Target, an ABM domain-containing protein from bacteria: MFNNVGWIIEGKIRKGHEAEFKAVVNEMVAATKKEGGTLNYQYYVTDDGNVLIYEHFKDSKSAHKHIDSWDNFADRWIAAAEPTRLVHLGDMPQDLRERHSGLQSTLYHPYAGFERSGGKAH

Starting binder, a nanobody of 119 residues: QWQLVESGGGLVQAGGSLRLSCTASGFTVSSYLNGWYRQTAGNEREWVAFITRAGTTLYADSVKGRFTISRDNAKNTVYLQMNSLKPEDTAVYYCATFEFRGLNFRIYWGQGTPVTVSS

The two are predicted to dock like this:
């Protein structure tokens, strides 16, 4: 049974904020790359400015640490993009779940699978 | 209960100035990201300006150099100073406050204040 947690965030870059979005995302990627417990941190965009973000963490402790550091970027991110959907992946302990409110989200529990290299579930 | 109330809209000649106010109740305005949007009939709301918790300001290209967002924490109020107004600035102006809830947020909107810029 894997203990990974993660989420998928969908959003839309605000018209006229593309440069600001690129700047804050580049800073966040650089900062997040230093987090040993963050296994994936990937931004995907469409030509018309829709965003999908995949974030995957070793465990809940690693996810909490990432959320703490996100606060340094939160205002700039929200000023540049509007999040539209949130999907949670994994069994979220109560303390991690309590860091969420607002947007409706879908929670998916572990069912089957593995992580290849760099993770816990070998 | 969180409320936002806009005021200061009206009719102004092109080249003129207006100052919009957005007074918050139920929360402290400086604890959140605040902004102004505007909307013309038949269109989606258009972002105008943001002021962050740290006081950093951002503006849409169409208003840079003409509009200034600020806040007065003692009055719990966010302002939009609009100078060098053009007829294309005619819209209903809305203030917005972003309530962060971890990885999510909720937007609180004011009722809107109409601005008409005559040519």
């Amino acid at each position: 049974m894997f203990n990974n947690v993660g989420w998928i965030i969908e959003g839309k870059i605000r018209k006229g904020h593309e440069a600001e979005f690129k700047a804050v995302v580049n800073e966040m990627v650089a900062a997040t790359k230093k987090e040993g417990g963050t296994l994936n941190y990937q931004y995907y965009v469409t030509d018309d400015g829709n965003v999908l973000i995949y974030e995957h963490f070793k465990d809940s402790k690693s996810a909490h640490k990432h959320i703490d550091s996100w606060d340094n970027f939160a205002d700039r991110w929200i000023a540049a993009a509007e999040p539209t959907r949130l999907v949670h992946l994994g069994d979220m302990p109560q303390d991690l779940r309590e860091r969420h409110s607002g947007l409706q989200s879908t929670l998916y529990h572990p069912y089957a699978g593995f992580e290849r290299s760099g993770g816990k579930a070998h | 209960q969180w409320q936002l109330v806009e005021s200061g809209g009206g009719l102004v000649q092109a080249g003129g100035s207006l100052r919009l106010s957005c007074t918050a109740s139920g929360f402290t305005v400086s604890s959140y990201l605040n902004g102004w949007y505007r909307q013309t009939a038949g269109n989606e709301r258009e972002w105008v300006a943001f002021i962050t918790r740290a006081g950093t300001t951002l503006y849409a290209d169409s208003v840079k150099g003409r509009f200034t967002i600020s806040r007065d924490n003692a009055k719990n109020t966010v302002y939009l100073q609009m100078n060098s107004l053009k007829p294309e600035d005619t819209a209903v102006y809305y203030c917005a406050t972003f309530e962060f809830r971890g990885l999510n947020f909720r937007i609180y909107w004011g009722q809107g204040t109409p601005v008409t810029v005559s040519s």

The site centred on the target helix carrying D75, I78 and A79. Binder L33, F98, F100 and F105 gathered around target I78, while binder T52 and R53 met target D75. On one flank, binder W47 and L58 lay against target H17; on the other, binder L103 reached target W7, I67 and H100. Numbering is sequential along each chain and follows no antibody scheme. All structures and effects on binding described here were inferred by computation, not observed in experiments.

## Design 1: L33I/L103T

The double mutation L33I/L103T was predicted to impair binding severely relative to the starting design. In CDR1, L33 had rested on target I78, and in CDR3, L103 had nestled among target W7, I67 and H100. The variant could not be placed reliably. Lost hydrophobic packing was a plausible cause, but neither mutation could be singled out.

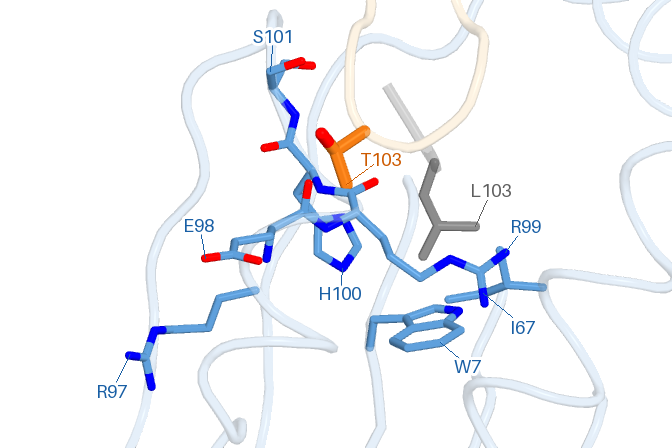
L103T laid onto the earlier pose, with the old side chain in gray, the new one in orange, and target residues including W7, I67 and H100 in blue. Dashes in these pictures mark polar contacts in a single prediction; the text follows the consensus of the predictions, so the two can differ.

## Design 2: T52N

T52N, in CDR2, was predicted to impair binding. Threonine had lain against target D75, whereas asparagine yielded no dependable model of the complex. The more polar amide may have been a poor substitute for threonine's compact, branched shape.

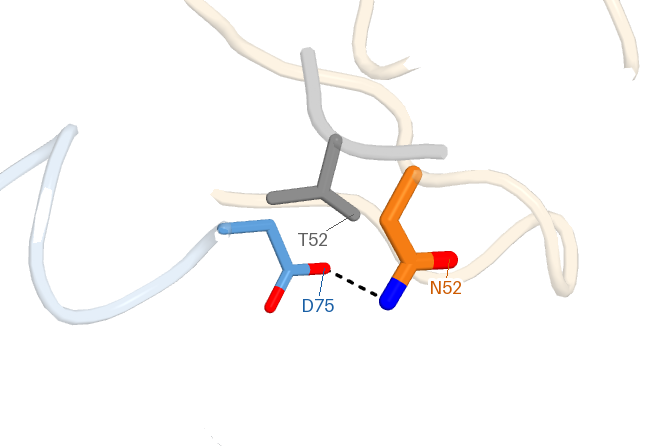
T52N beside target D75.

## Design 3: L33V

Predicted binding was impaired by L33V. No trustworthy pose emerged, but valine is a carbon shorter than leucine and may have fallen short of target I78, which the leucine had touched.

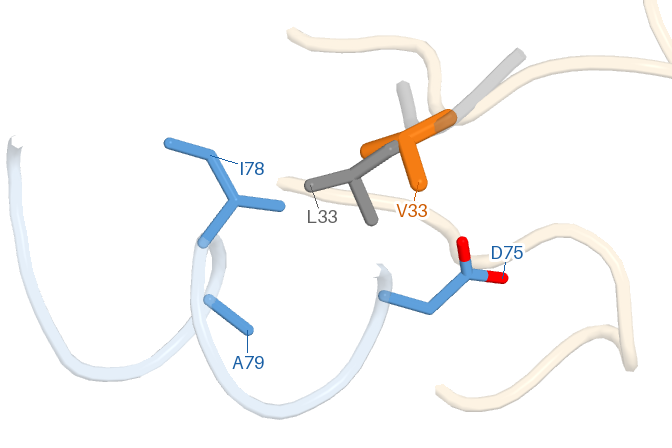
L33V with target D75, I78 and A79.

## Design 4: T52V

T52V was predicted to improve binding greatly, and this design became the running best. Valine kept the contact with target D75 and added one with target R76. Elsewhere, binder R53 gained a hydrogen bond to the backbone of target D71, and framework D61 formed a salt bridge with target K15. Exchanging a hydroxyl for a methyl preserves shape, and probably suited the nonpolar portions of the charged helix residues.

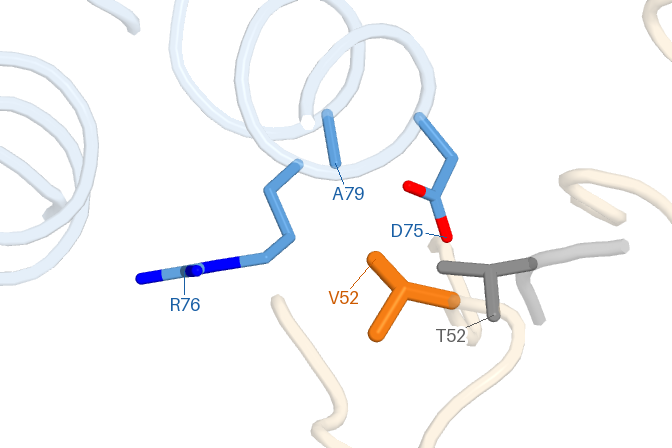
T52V with target D75, R76 and A79.

## Design 5: F98D

Made on the new running best, F98D was predicted to impair binding sharply. This CDR3 ring had helped cover target I78, and with aspartate the binder's placement became uncertain. A short, charged side chain was probably costly to bury beside isoleucine.

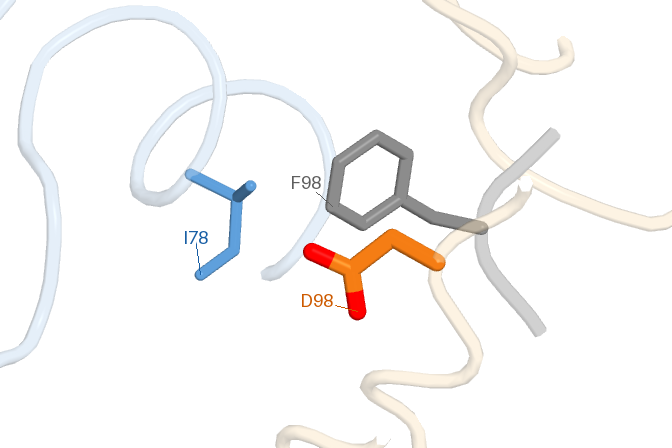
F98D beside target I78.

## Design 6: N104S

N104S improved predicted binding and was carried forward with T52V. Both residues at this CDR3 position touched target H100 and S101 and shared a main-chain hydrogen bond with target R99. Asparagine had also bonded to the backbone of target H100, whereas serine bonded to that of S101. This modest rearrangement did not clearly explain the gain.

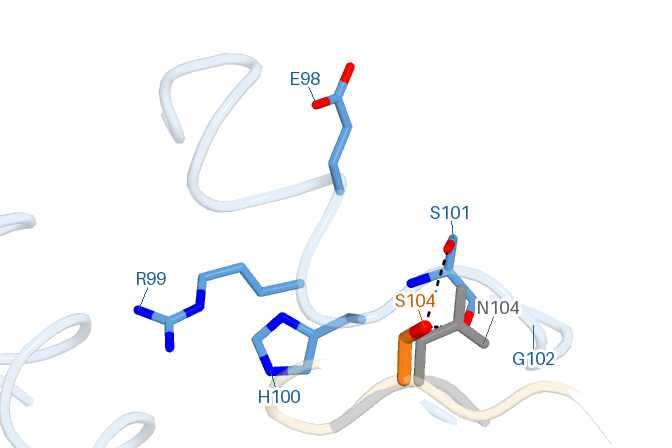
N104S alongside target residues E98 to G102.

## Design 7: V52H

With V52H, binding was predicted to be strongly impaired. Histidine only grazed target D75 and R76, where valine had sat closely. Binder L58 lost its contact with target A80, and binder Y59 and L103 lost backbone hydrogen bonds to target H17 and R99, respectively. The larger ring appeared to loosen the interface well beyond its own position.

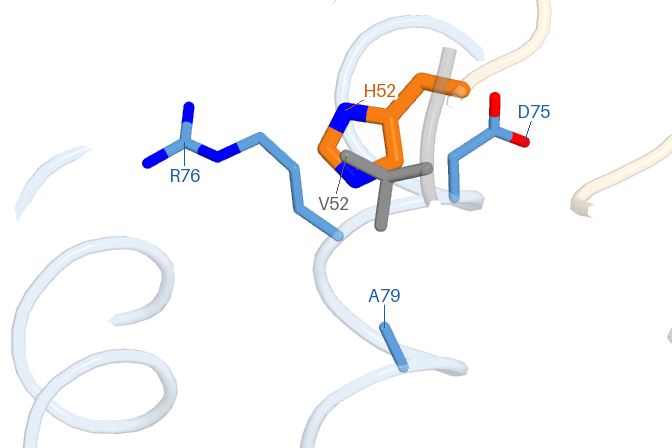
V52H with target D75, R76 and A79.

## Design 8: F50R/F98D

Together, F50R/F98D were predicted to impair binding heavily. In CDR2, F50 had contacted target R14 and A79, while F98 had covered target I78; with both rings replaced by charges, no reliable pose remained. Because F98D had been very damaging alone, the effect of F50R could not be judged.

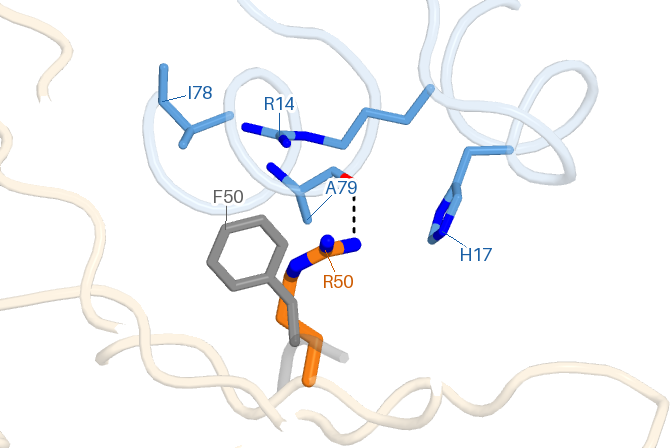
F50R with target R14, H17, I78 and A79.

## Design 9: Y59L/F105R

The pair Y59L/F105R was predicted to improve binding, and both mutations joined the running best. Binder position 59 kept its backbone hydrogen bond to target H17. In CDR3, position 105 traded nonpolar contact with target I78 and P83 for a salt bridge to target E82. Binder S104 also gained bonds to the backbone of target E98 and H100, while binder F50 lost touch with target R14. The new charge pair was a plausible source of the gain, although neither mutation was tested alone.

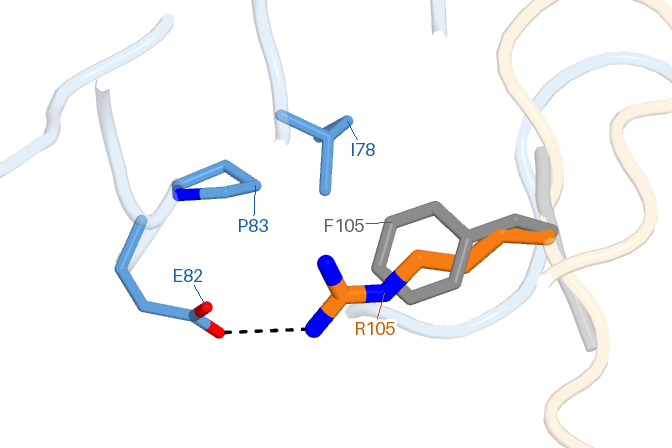
F105R with target I78, E82 and P83.

## Design 10: L59A

L59A left predicted binding essentially unchanged, and leucine was retained. The hydrogen bond to target H17 persisted with alanine, suggesting that this CDR2 position contributed mainly through its backbone.

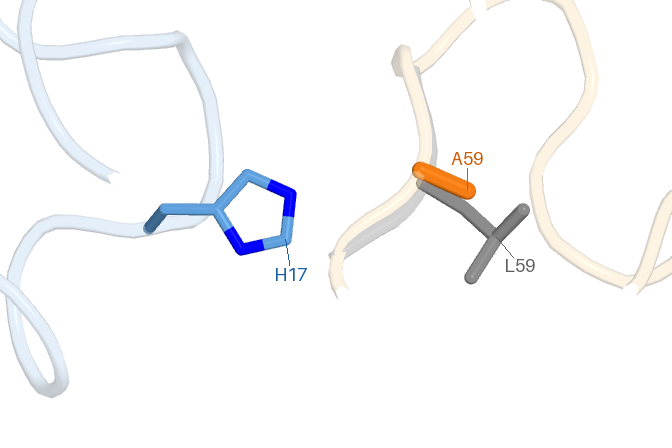
L59A beside target H17.

## Design 11: R53G/L58I

R53G/L58I was predicted to impair binding greatly. Binder R53 had supplied a salt bridge to target D75 and a bond to the backbone of target D71, while binder L58 had spanned target H17, E20, A79 and A80. The variant had no well-defined placement. Glycine removed the charge and isoleucine moved a branch point, so either or both could have been responsible.

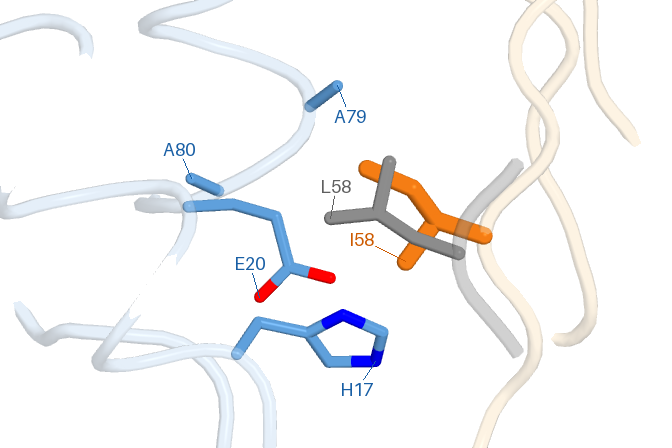
L58I among target H17, E20, A79 and A80.

## Design 12: V52R

A large impairment of binding was predicted for V52R. Arginine might in principle have paired with target D75, but no credible pose replaced valine's fit against target D75 and R76. Taken with asparagine and histidine, this suggested that the position favored a small, branched side chain over larger polar ones.

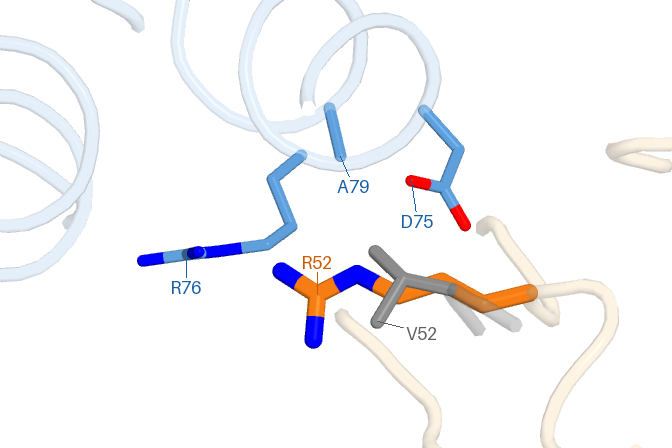
V52R with target D75, R76 and A79.

## Design 13: S104K

S104K made no appreciable difference to predicted binding and was not adopted. Serine had formed a network of hydrogen bonds along target E98 to S101, of which lysine kept only the main-chain bond to R99. That network was apparently dispensable here, so neither it nor small size readily explained serine's earlier advantage over asparagine.

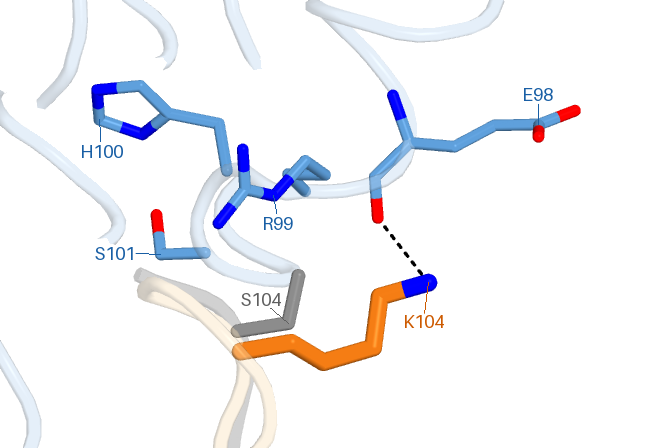
S104K alongside target residues E98 to S101.

## Design 14: L33Y

L33Y was predicted to impair binding severely. Tyrosine preserved leucine's contacts with target D75 and I78 and added hydrogen bonds to D75, but the pose shifted. Binder W47 parted from target R14 and H17, and binder F50 moved from target A79 to I78. New contacts, from binder A54 to target D75 and binder F100 to target P83, evidently did not compensate. With valine also unfavorable, leucine seemed to match the available space.

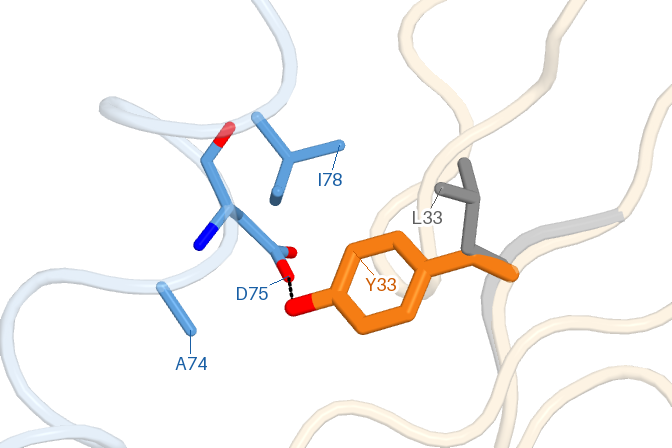
L33Y, with the old binder laid onto the new pose, beside target A74, D75 and I78.

## Design 15: L103Y

Predicted binding was about the same after L103Y, so the running best stood. Tyrosine kept leucine's contacts with target W7, I67, W70 and H100 and its main-chain bond to target R99. It also reached target I9 and hydrogen-bonded to target E55 and H66. The pocket appeared to have room for the ring, though the cost of stripping water from polar groups may have offset the new bonds.

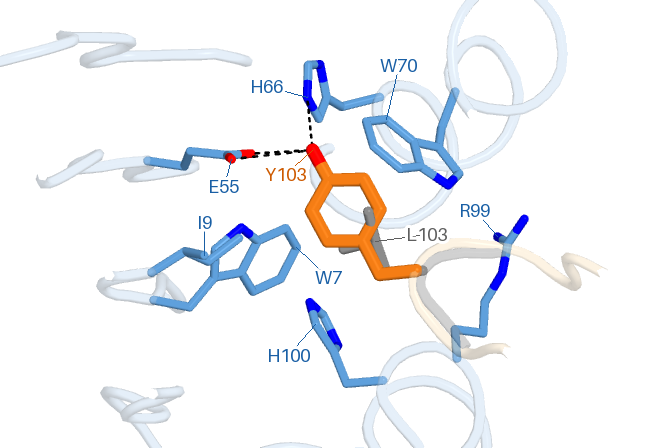
L103Y among target residues including W7, I9, E55, H66 and W70.

## Design 16: F100W

F100W strongly impaired predicted binding. The CDR3 phenylalanine had lain across target A74, D75 and I78; tryptophan reached target W70 but left D75. Binder F50 gained contact with target I78 as binder L33 lost it, binder L58 left target A80, and the salt bridge from binder D61 to target K15 broke. The bulkier ring probably disturbed how the binder sat on the helix.

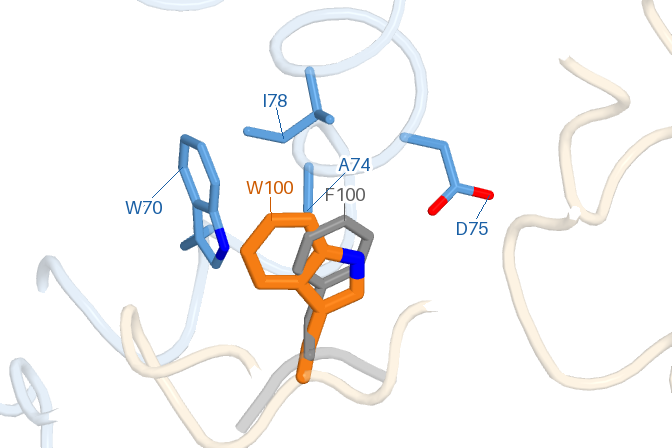
F100W with target W70, A74, D75 and I78.

## The final design and the target's preferences

The overall best was design 9, which carried T52V/Y59L/N104S/F105R and was predicted to bind far better than the starting nanobody, with a confidently modelled interface.

Final sequence: QWQLVESGGGLVQAGGSLRLSCTASGFTVSSYLNGWYRQTAGNEREWVAFIVRAGTTLLADSVKGRFTISRDNAKNTVYLQMNSLKPEDTAVYYCATFEFRGLSRRIYWGQGTPVTVSS

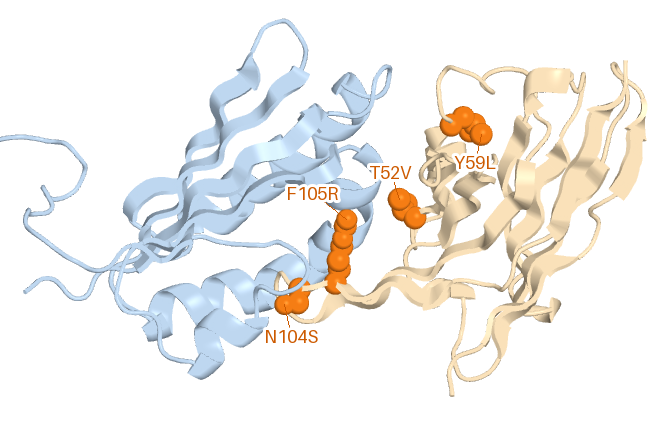
The whole final complex, with the target in pale blue, the binder in pale orange and the side chains that differ from the start as orange spheres.

The predictions favored a closely fitted hydrophobic surface around target I78, supplied by binder L33, F98 and F100, with a small, branched, nonpolar residue at position 52 against target D75 and R76. Around this core, the best design paired binder R53, D61 and R105 with target D75, K15 and E82, and set binder W47, F50 and L58 on the patch around target H17 and A79, although these contributions were not isolated. Binder position 103 accepted leucine or tyrosine, while positions 59 and 104 kept their backbone bonds with quite different side chains.

The predictions disfavored aspartate at binder position 98, larger polar residues at 52, a shorter or bulkier residue at 33, and a larger ring at 100. Added local contacts brought no predicted benefit when they came with a disturbance of the surrounding interface.